Interviewer: One methionine stands out in this site, met by two antibody loops at once. It belongs to an IDEAL domain-containing protein from Thermoactinomycetaceae, and the binder is an antibody Fv, numbered sequentially along each chain.

The target sequence: MSYINLKERYFLAKNLMKLAGKSKKKDRFIIASILNKIGDPDMVLTHEETGFLKNKLDCYLDEAMDNRDEHSIEFLKNLKTKV

The starting heavy and light chains: VH: QVQLPESGPRLVKPSETLSLTCSVSGESIKGRVRAWTWIRQHPGKGLEWIGNIYHFGVTYYSPSLKTRLTISIDTSKNQFYLRLNSATAADTAVYYCARGGGDKNGAVSENGTIDVWGQGTTVTVSS VL: DIVMTQSPLSLPVTPGEPASISCRSSQSLVDIDGDYRLDWYLQKPGQSPQLLIYLASNRASGVPDRFSGSGSGTYFTLKISRVEAEDVGVYYCMQSSQLPPTFGQGTKVEIK

This is the structural model for those sequences.
């Protein structure tokens, strides 16, 4: 995973916490593992964690496109290239 | 063994800011997803949850205190902090720092279960 | 906010006898996994609270097996099978199903 800056890490952390609040235990394990690593700018994800995160970023990007939120679209496209 | 000593001034004047520090020992606050929590206990009353912070900076605040409340964290010092602006006599209480959420196996828990409590520090707001 | 109501508020007990404390919530405490987000804490005289029971029925590490929790939905019970002198203090239930977490008023357990 490429270097992600503080704003990007905070976005991921906030949205993963929201997702955990509506996820079953198995997904919460994956989310917790990613969140445990988010404090390090050099975070290293497993293949499973990377796949999970890419899938969720795709969902967020689709939502931003549906809402025509150009700032979020640009932000999410860039963040996705780093995962 | 994880310990959570609270420190800060015991006497605060009305309208001033109540400021407390929790110094975490026995565990790094940067590592695991934990809700680093403030709870208070009013004289002769029960417990009130104030708010929490996670090591990545996300906070949750009690709605009744939100407009006056700041919780912050310094992972390099292994500390987290409480600031409550515009103190009144109603803020007189024993203040606890506490550890909530998460588990040893890495599962995220937002349930707020508090498994470690500090010893508590009494703060009096009085002129 | 979810209101937590404990009963009784004062519970005098004789050592060796059982004790029971109830806690009611204004809303169901079930989470998406089907667990009930209800914890029990004991604050012994002059001490900080300590966790006894989490997720309605699980004993925290080091808690004697004379303590047990049960319940579902909106009604929960903490039982002490044989009260010992060290069990005196104020017992609190807490819900963490919704933010903010909220506590019951406390039940003072004392020997007599």
């Amino acid at each position: 995973m490429s270097y992600i800056n503080l704003k990007e890490r905070y976005f991921l952390a906030k949205n993963l916490m929201k997702l955990a609040g509506k996820s079953k235990k198995k997904d919460r394990f994956i989310i917790a593992s990613i969140l445990n690593k988010i404090g390090d700018p050099d975070m290293v994800l497993t293949h499973e964690e990377t796949g999970f995160l890419k899938n969720k970023l795709d969902c967020y990007l689709d939502e931003a496109m549906d809402n025509r939120d150009e700032h979020s679209i640009e932000f999410l496209k860039n963040l996705k290239t780093k995962v | 063994q994880v310990q959570l000593p609270e420190s800060g001034p015991r006497l605060v004047k009305p309208s001033e800011t109540l400021s407390l520090t929790c110094s975490v020992s026995g565990e790094s606050i940067k590592g695991r997803v934990r809700a680093w929590t403030w709870i208070r206990q009013h004289p002769g009353k029960g417990l009130e949850w104030i708010g929490n912070i996670y090591h990545f900076g996300v906070t949750y605040y009690s709605p009744s205190l939100k407009t006056r409340l700041t919780i912050s964290i310094d992972t390099s010092k292994n500390q987290f902090y409480l600031r409550l602006n515009s103190a009144t006599a109603a803020d007189t209480a024993v203040y606890y720092c506490a550890r909530g959420g998460g588990d040893k196996n890495g599962a995220v828990s937002e349930n707020g279960t508090i498994d470690v409590w500090g010893q508590g520090t009494t703060v009096t707001v009085s002129s | 906010d979810i209101v937590m109501t404990q009963s009784p508020l004062s519970l005098p007990v004789t050592p060796g006898e059982p004790a029971s404390i109830s806690c009611r919530s204004s809303q169901s405490l079930v989470d998406i996994d089907g667990d009930y987000r209800l914890d029990w804490y004991l604050q012994k005289p002059g001490q900080s609270p300590q966790l006894l029971i989490y997720l309605a029925s699980n004993r925290a590490s080091g808690v004697p097996d004379r303590f047990s929790g049960s319940g579902s939905g909106t009604y929960f019970t903490l039982k002490i099978s044989r009260v010992e002198a060290e069990d005196v203090g104020v017992y609190y239930c807490m819900q963490s199903s919704q933010l903010p977490p909220t506590f019951g008023q406390g039940t003072k357990v004392e020997i007599k």

How do they meet?

Designer: Every structure and binding outcome here is a prediction, with nothing measured. The site is mostly helical. Heavy CDR-H2 covers target A13, M17, L35 and I38, CDR-H3 reaches from M17 to F29, and light CDR-L1 faces the basic K25 and R28. I mark antibody residues heavy or light; the rest are the target's. Each candidate is compared with the parent sequence, the best design so far.

Interviewer: What does heavy V108->G do?

Designer: It is predicted to be neutral, and the parent stays. This CDR-H3 valine rests against A20, I31, A32 and L35, with a backbone hydrogen bond to R28. Glycine holds none of that, and heavy A107 loses F29. The contacts don't explain why this costs so little.

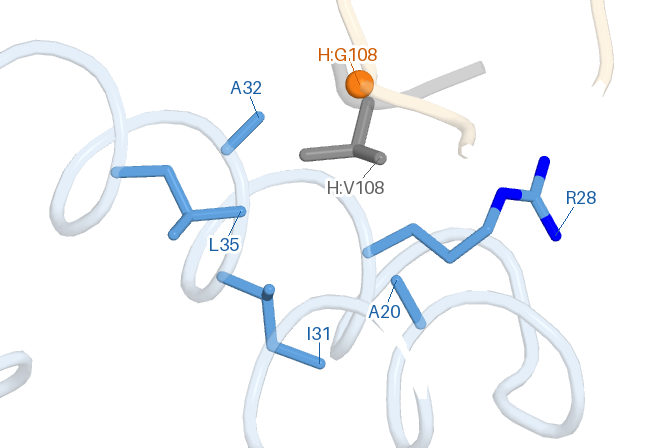
Heavy V108->G near target A20, R28, I31, A32 and L35, with the old side chain gray, the new orange and the target blue. Only one of the repeated predictions is pictured each time, with dashes for its possible hydrogen bonds; the description keeps to bonds found in a majority of the models.

Interviewer: And heavy E110->R/G112->V, in the same loop?

Designer: That candidate is a better predicted binder and becomes the parent sequence. Arginine lies against M17 as glutamate did, and position 112 makes no lasting contact either way. Valine might stiffen the loop, but neither edit can be credited alone.

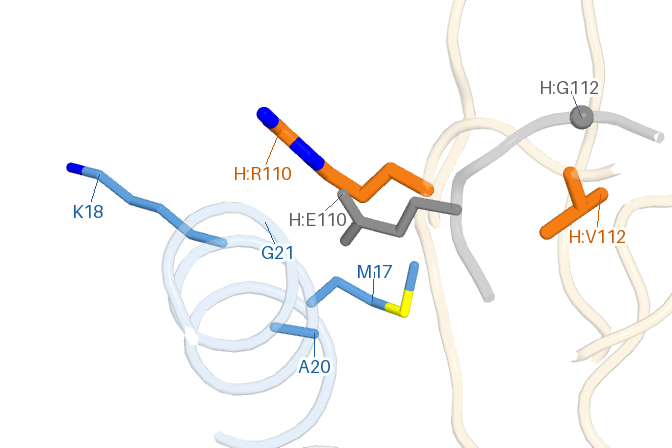
Heavy E110->R/G112->V beside target M17, K18, A20 and G21.

Interviewer: How about heavy N105->G/A107->P?

Designer: The pair is predicted to be tolerated, without displacing the parent. Glycine gives up the asparagine's contact with F29. Proline keeps the alanine's contacts with R28 and F29 and adds a backbone hydrogen bond to R28, so loss and gain may cancel.

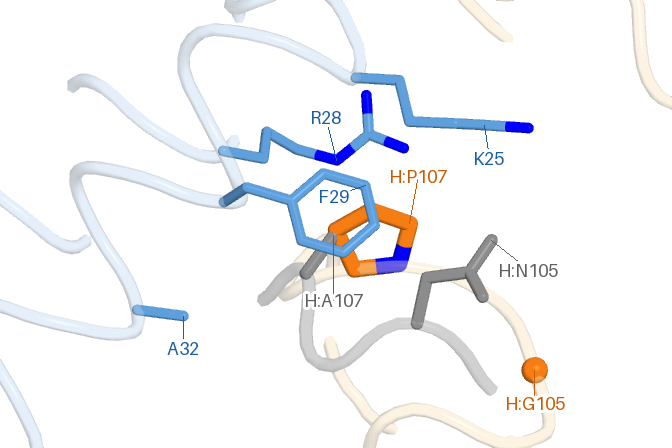
Heavy N105->G/A107->P with target K25, R28, F29 and A32.

Interviewer: What comes of heavy A107->K/V108->A?

Designer: It is expected to be a far weaker binder, with no reliable placement on the target. Lysine would bring positive charge toward R28, while alanine offers less to the nonpolar patch under the valine. Since glycine was tolerated at 108 earlier, I suspect the lysine.

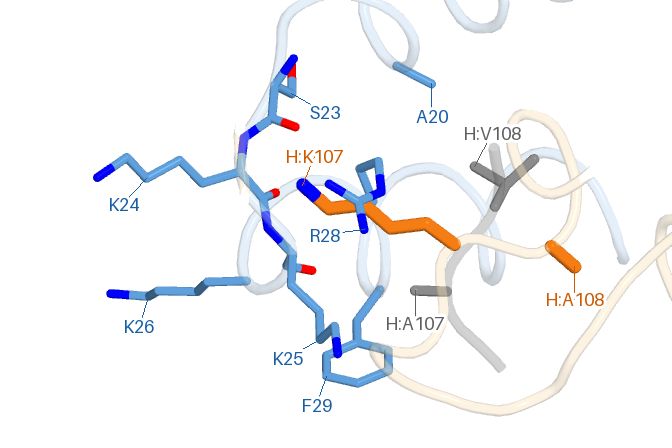
Heavy A107->K/V108->A overlaid on the parent's pose, near target K25, R28 and F29.

Interviewer: And heavy Y60->R/V108->L?

Designer: This is predicted to impair binding. In CDR-H2, arginine loses the tyrosine's faint touch on M17. Leucine keeps M17, A32 and the hydrogen bond to R28 and reaches A20, but drops I31 and L35. Heavy R110 gains G21, while heavy A107 loses R28 and light I32 loses K24. The longer side chain may reseat the loop, though the arginine could share the blame.

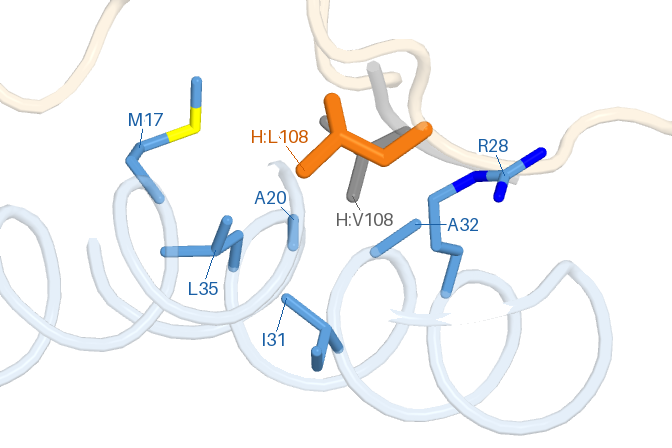
Heavy V108->L among target M17, A20, R28, I31, A32 and L35.

Interviewer: What about heavy Y54->D/G57->D/V108->I/R110->I?

Designer: It is a much poorer predicted binder, and its docking is uncertain. In the parent, heavy Y54, V108 and R110 all meet M17, and heavy G57 grazes Y10. Replacing an aromatic ring with a charge beside methionine is plausibly costly, but the edits can't be separated.

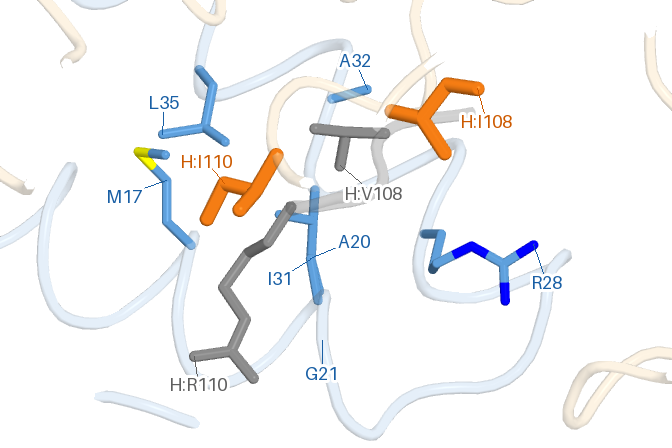
Heavy V108->I/R110->I near target M17, A20, G21 and R28.

Interviewer: Where does heavy F56->Q/V58->P lead?

Designer: It is predicted to be severely damaging, leaving no trustworthy complex. The phenylalanine spans A13, M17, L35 and I38, and the valine meets A13 and K14. Polar glutamine probably suits that greasy surface badly, and proline may distort CDR-H2.

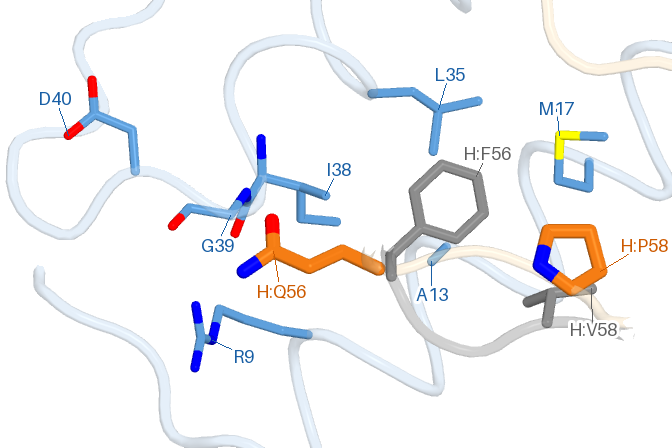
Heavy F56->Q/V58->P overlaid on the parent's pose, near target A13, M17, L35 and I38.

Interviewer: And heavy K104->F?

Designer: That edit is predicted to be neutral, so the parent stands. Neither side chain at this CDR-H3 position engages the target steadily, and the ring apparently finds nothing to cover.

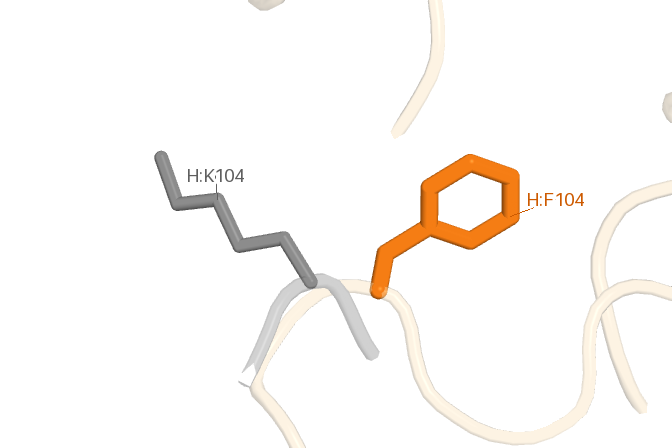
Heavy K104->F, with no target residue close enough to draw.

Interviewer: How does heavy G31->S/F56->L/G106->K with light R37->H fare?

Designer: It is predicted to impair binding heavily, and no dependable binding mode emerges. The heavy glycines only skim the target, 31 at N36 and 106 at F29 and A32. Light R37 sits near the like-charged R28, but any relief from removing it doesn't rescue the set. Leucine may cover less than the ring does at heavy 56.

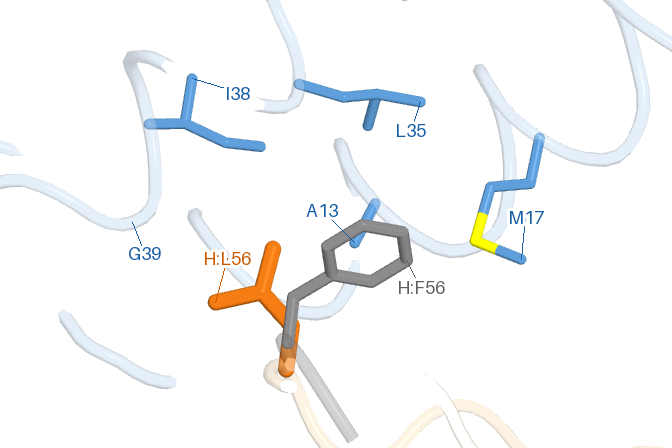
Heavy F56->L facing target A13, M17, L35, I38 and G39.

Interviewer: And heavy F56->L with light D35->R?

Designer: This too is expected to be a far weaker binder, with its position unresolved. Light D35 lies at the edge of K25, where arginine could be repelled. Every candidate so far without heavy F56 fares badly, which suggests the ring matters, though it never changes alone.

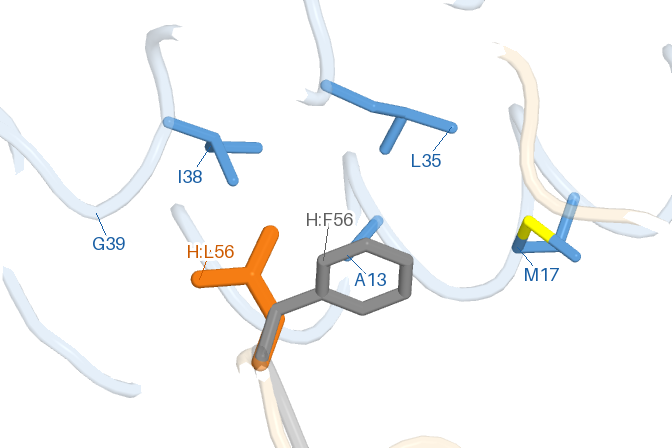
Heavy F56->L overlaid on the parent's pose, by target A13, M17, L35 and I38.

Interviewer: What of heavy Y60->S with light D33->S?

Designer: The combination is predicted to be strongly deleterious and yields no convincing complex. The tyrosine only brushes M17, whereas the aspartate forms a salt bridge with R28 and a hydrogen bond to the K25 backbone. Serine can't supply that charge, which seems the likelier cause.

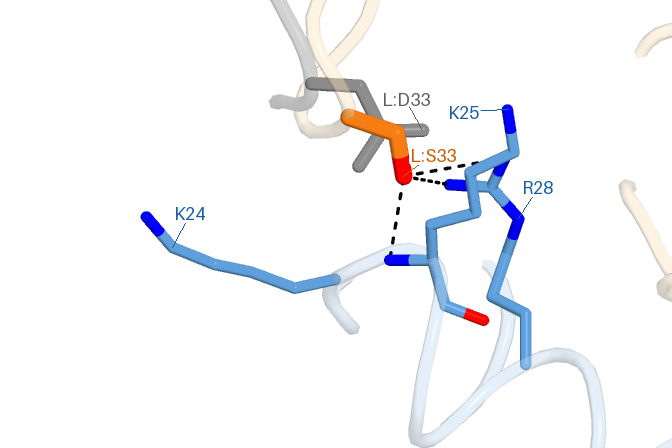
Light D33->S beside target K24, K25 and R28.

Interviewer: How about heavy R32->K/G106->P?

Designer: It is predicted to be tolerated but isn't carried forward. Lysine in CDR-H1 grazes N36 just as arginine does. Proline settles against F29 and heavy V108 gains A20, while heavy N105 loses F29 and heavy A107 loses R28. That looks like an even trade.

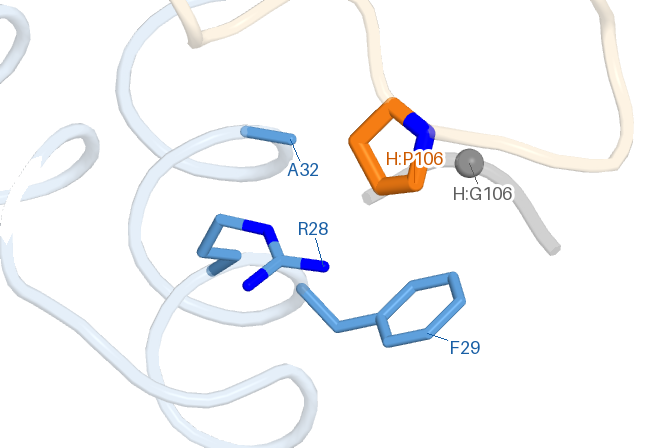
Heavy G106->P near target R28, F29 and A32.

Interviewer: And heavy R34->Y/G101->I/N105->G with light A60->F?

Designer: This is predicted to improve binding, and it becomes the parent sequence. Heavy 34, heavy 101 and light 60 make no steady target contact before or after, and glycine at 105 loosens the hold on F29. Any benefit may be indirect, perhaps through loop support.

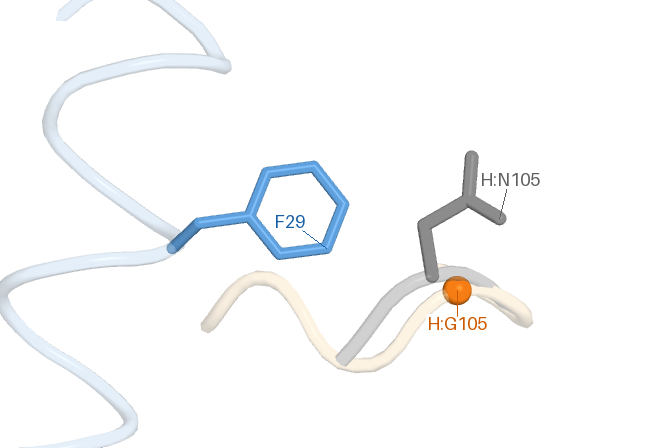
Heavy N105->G next to target F29.

Interviewer: What happens with heavy G105->N?

Designer: The reversal is predicted to be beneficial and gives a new parent sequence. Asparagine restores full contact with F29, which glycine hardly reaches. That suggests the previous gain comes from the other edits in that set.

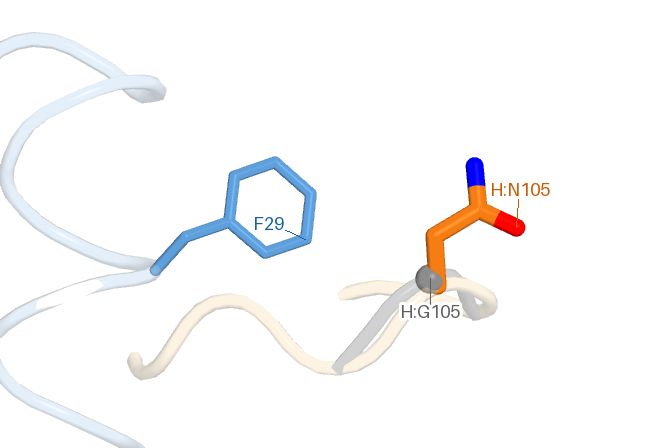
Heavy G105->N next to target F29.

Interviewer: And heavy D103->E?

Designer: It is a far poorer predicted binder. In this parent, the CDR-H3 aspartate forms a salt bridge with K25; glutamate instead hydrogen-bonds to N36. Meanwhile heavy V33 loses A32, heavy H55 its hydrogen bond to N36, and heavy V58 loses M17. The charge is unchanged, so the extra length seems to upset the fit.

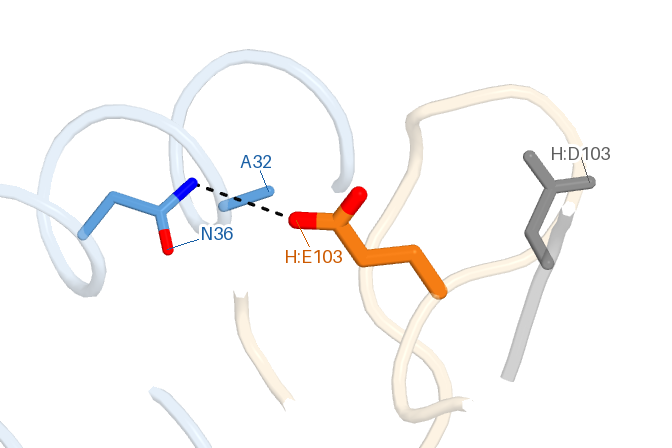
Heavy D103->E near target A32 and N36, with the old binder overlaid on the new pose.

Interviewer: What does heavy A107->H do?

Designer: It is predicted to be highly damaging. Histidine keeps F29 but loses the alanine's contact with R28. Heavy V33 trades A32 for L35, heavy H55 loses its bond to N36, and heavy V58 leaves M17. With proline tolerated here and lysine suspect, I infer that only compact residues fit.

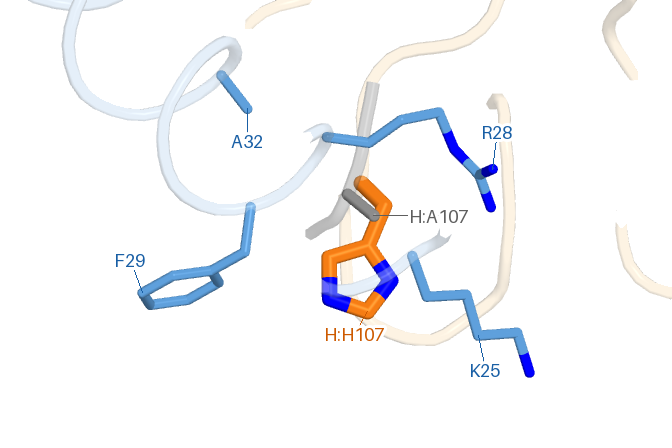
Heavy A107->H among target K25, R28, F29 and A32.

Interviewer: How about heavy R32->L/V108->Q?

Designer: Expect a much weaker binder, one the prediction can't place with confidence. The arginine is marginal at N36, while the valine nestles among M17, R28, I31, A32 and L35. Given the glycine result, crowding by a larger polar group seems likelier than simple loss of contact, although the leucine may contribute.

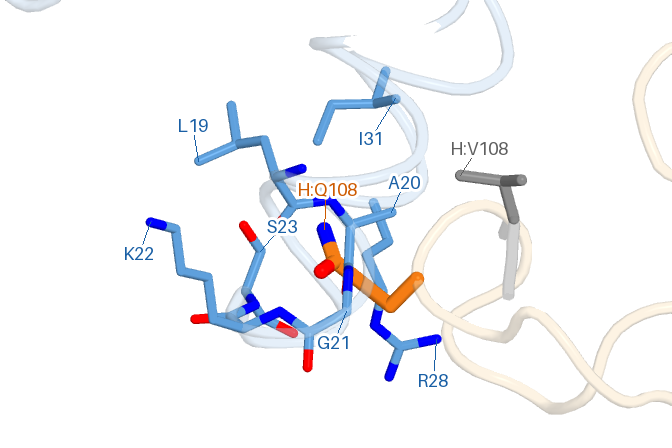
Heavy R32->L/V108->Q overlaid on the parent's pose, showing position 108 near target A20, R28 and I31.

Interviewer: And heavy G31->T/R32->E/N105->L with light I32->L?

Designer: That set is predicted to be markedly deleterious. Heavy 31 and 32 still skim N36, and light 32 still meets K22 and S23. Heavy L105 loses F29 and heavy F56 loses I38, though light D33 gains a hydrogen bond to the K25 backbone. Those losses may contribute, but hardly explain so large a drop.

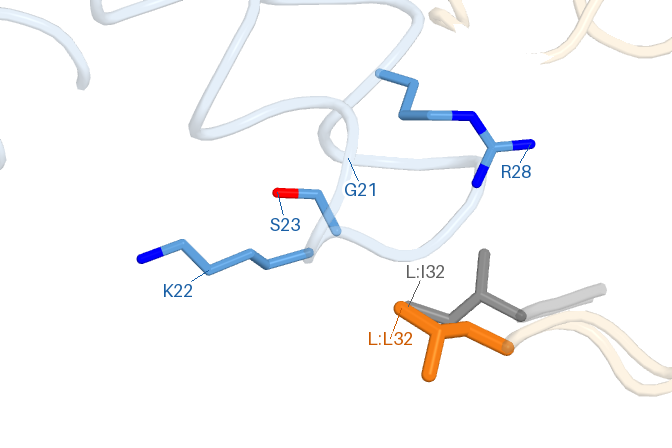
Light I32->L beside target G21, K22, S23 and R28.

Interviewer: Which design comes out best?

Designer: The one carrying heavy R34->Y/G101->I/E110->R/G112->V and light A60->F, with heavy N105 restored. It is a far better predicted binder than the start, with a confidently modelled interface.

Its sequences: VH: QVQLPESGPRLVKPSETLSLTCSVSGESIKGRVYAWTWIRQHPGKGLEWIGNIYHFGVTYYSPSLKTRLTISIDTSKNQFYLRLNSATAADTAVYYCARGIGDKNGAVSRNVTIDVWGQGTTVTVSS VL: DIVMTQSPLSLPVTPGEPASISCRSSQSLVDIDGDYRLDWYLQKPGQSPQLLIYLASNRFSGVPDRFSGSGSGTYFTLKISRVEAEDVGVYYCMQSSQLPPTFGQGTKVEIK

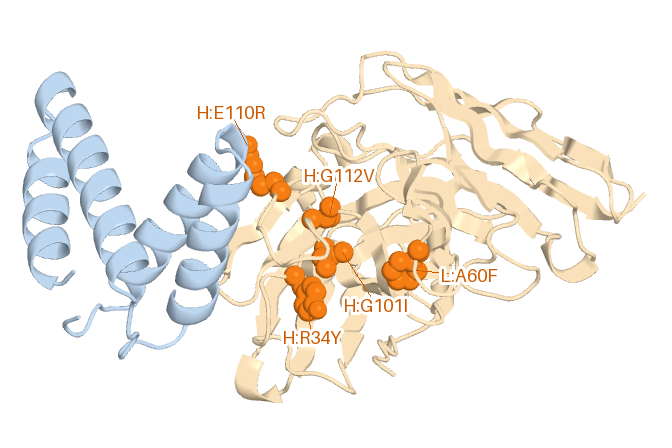
The final complex, with the target pale blue, the binder pale orange and side chains that differ from the start as orange spheres.

Interviewer: So what does this target want from a binder?

Designer: The predictions favor nonpolar cover around M17: aromatic heavy Y54 and F56, with heavy V58 alongside and valine, or at least nothing larger, at heavy 108. These preferences come largely from combined edits. Around R28 and F29, they favor a compact heavy 107 and asparagine at heavy 105, while heavy V33 and H55 hydrogen-bond to N36. The basic patch suits aspartates, heavy D103 for K25 and light D33 for R28.

They disfavor lengthening heavy D103, adding bulk at heavy 107 and, less certainly, losing the heavy F56 ring or bringing positive charge toward K25 and R28. The retained edits mostly lie outside direct contact, so the predictions favor preserving this interface while varying the residues around it.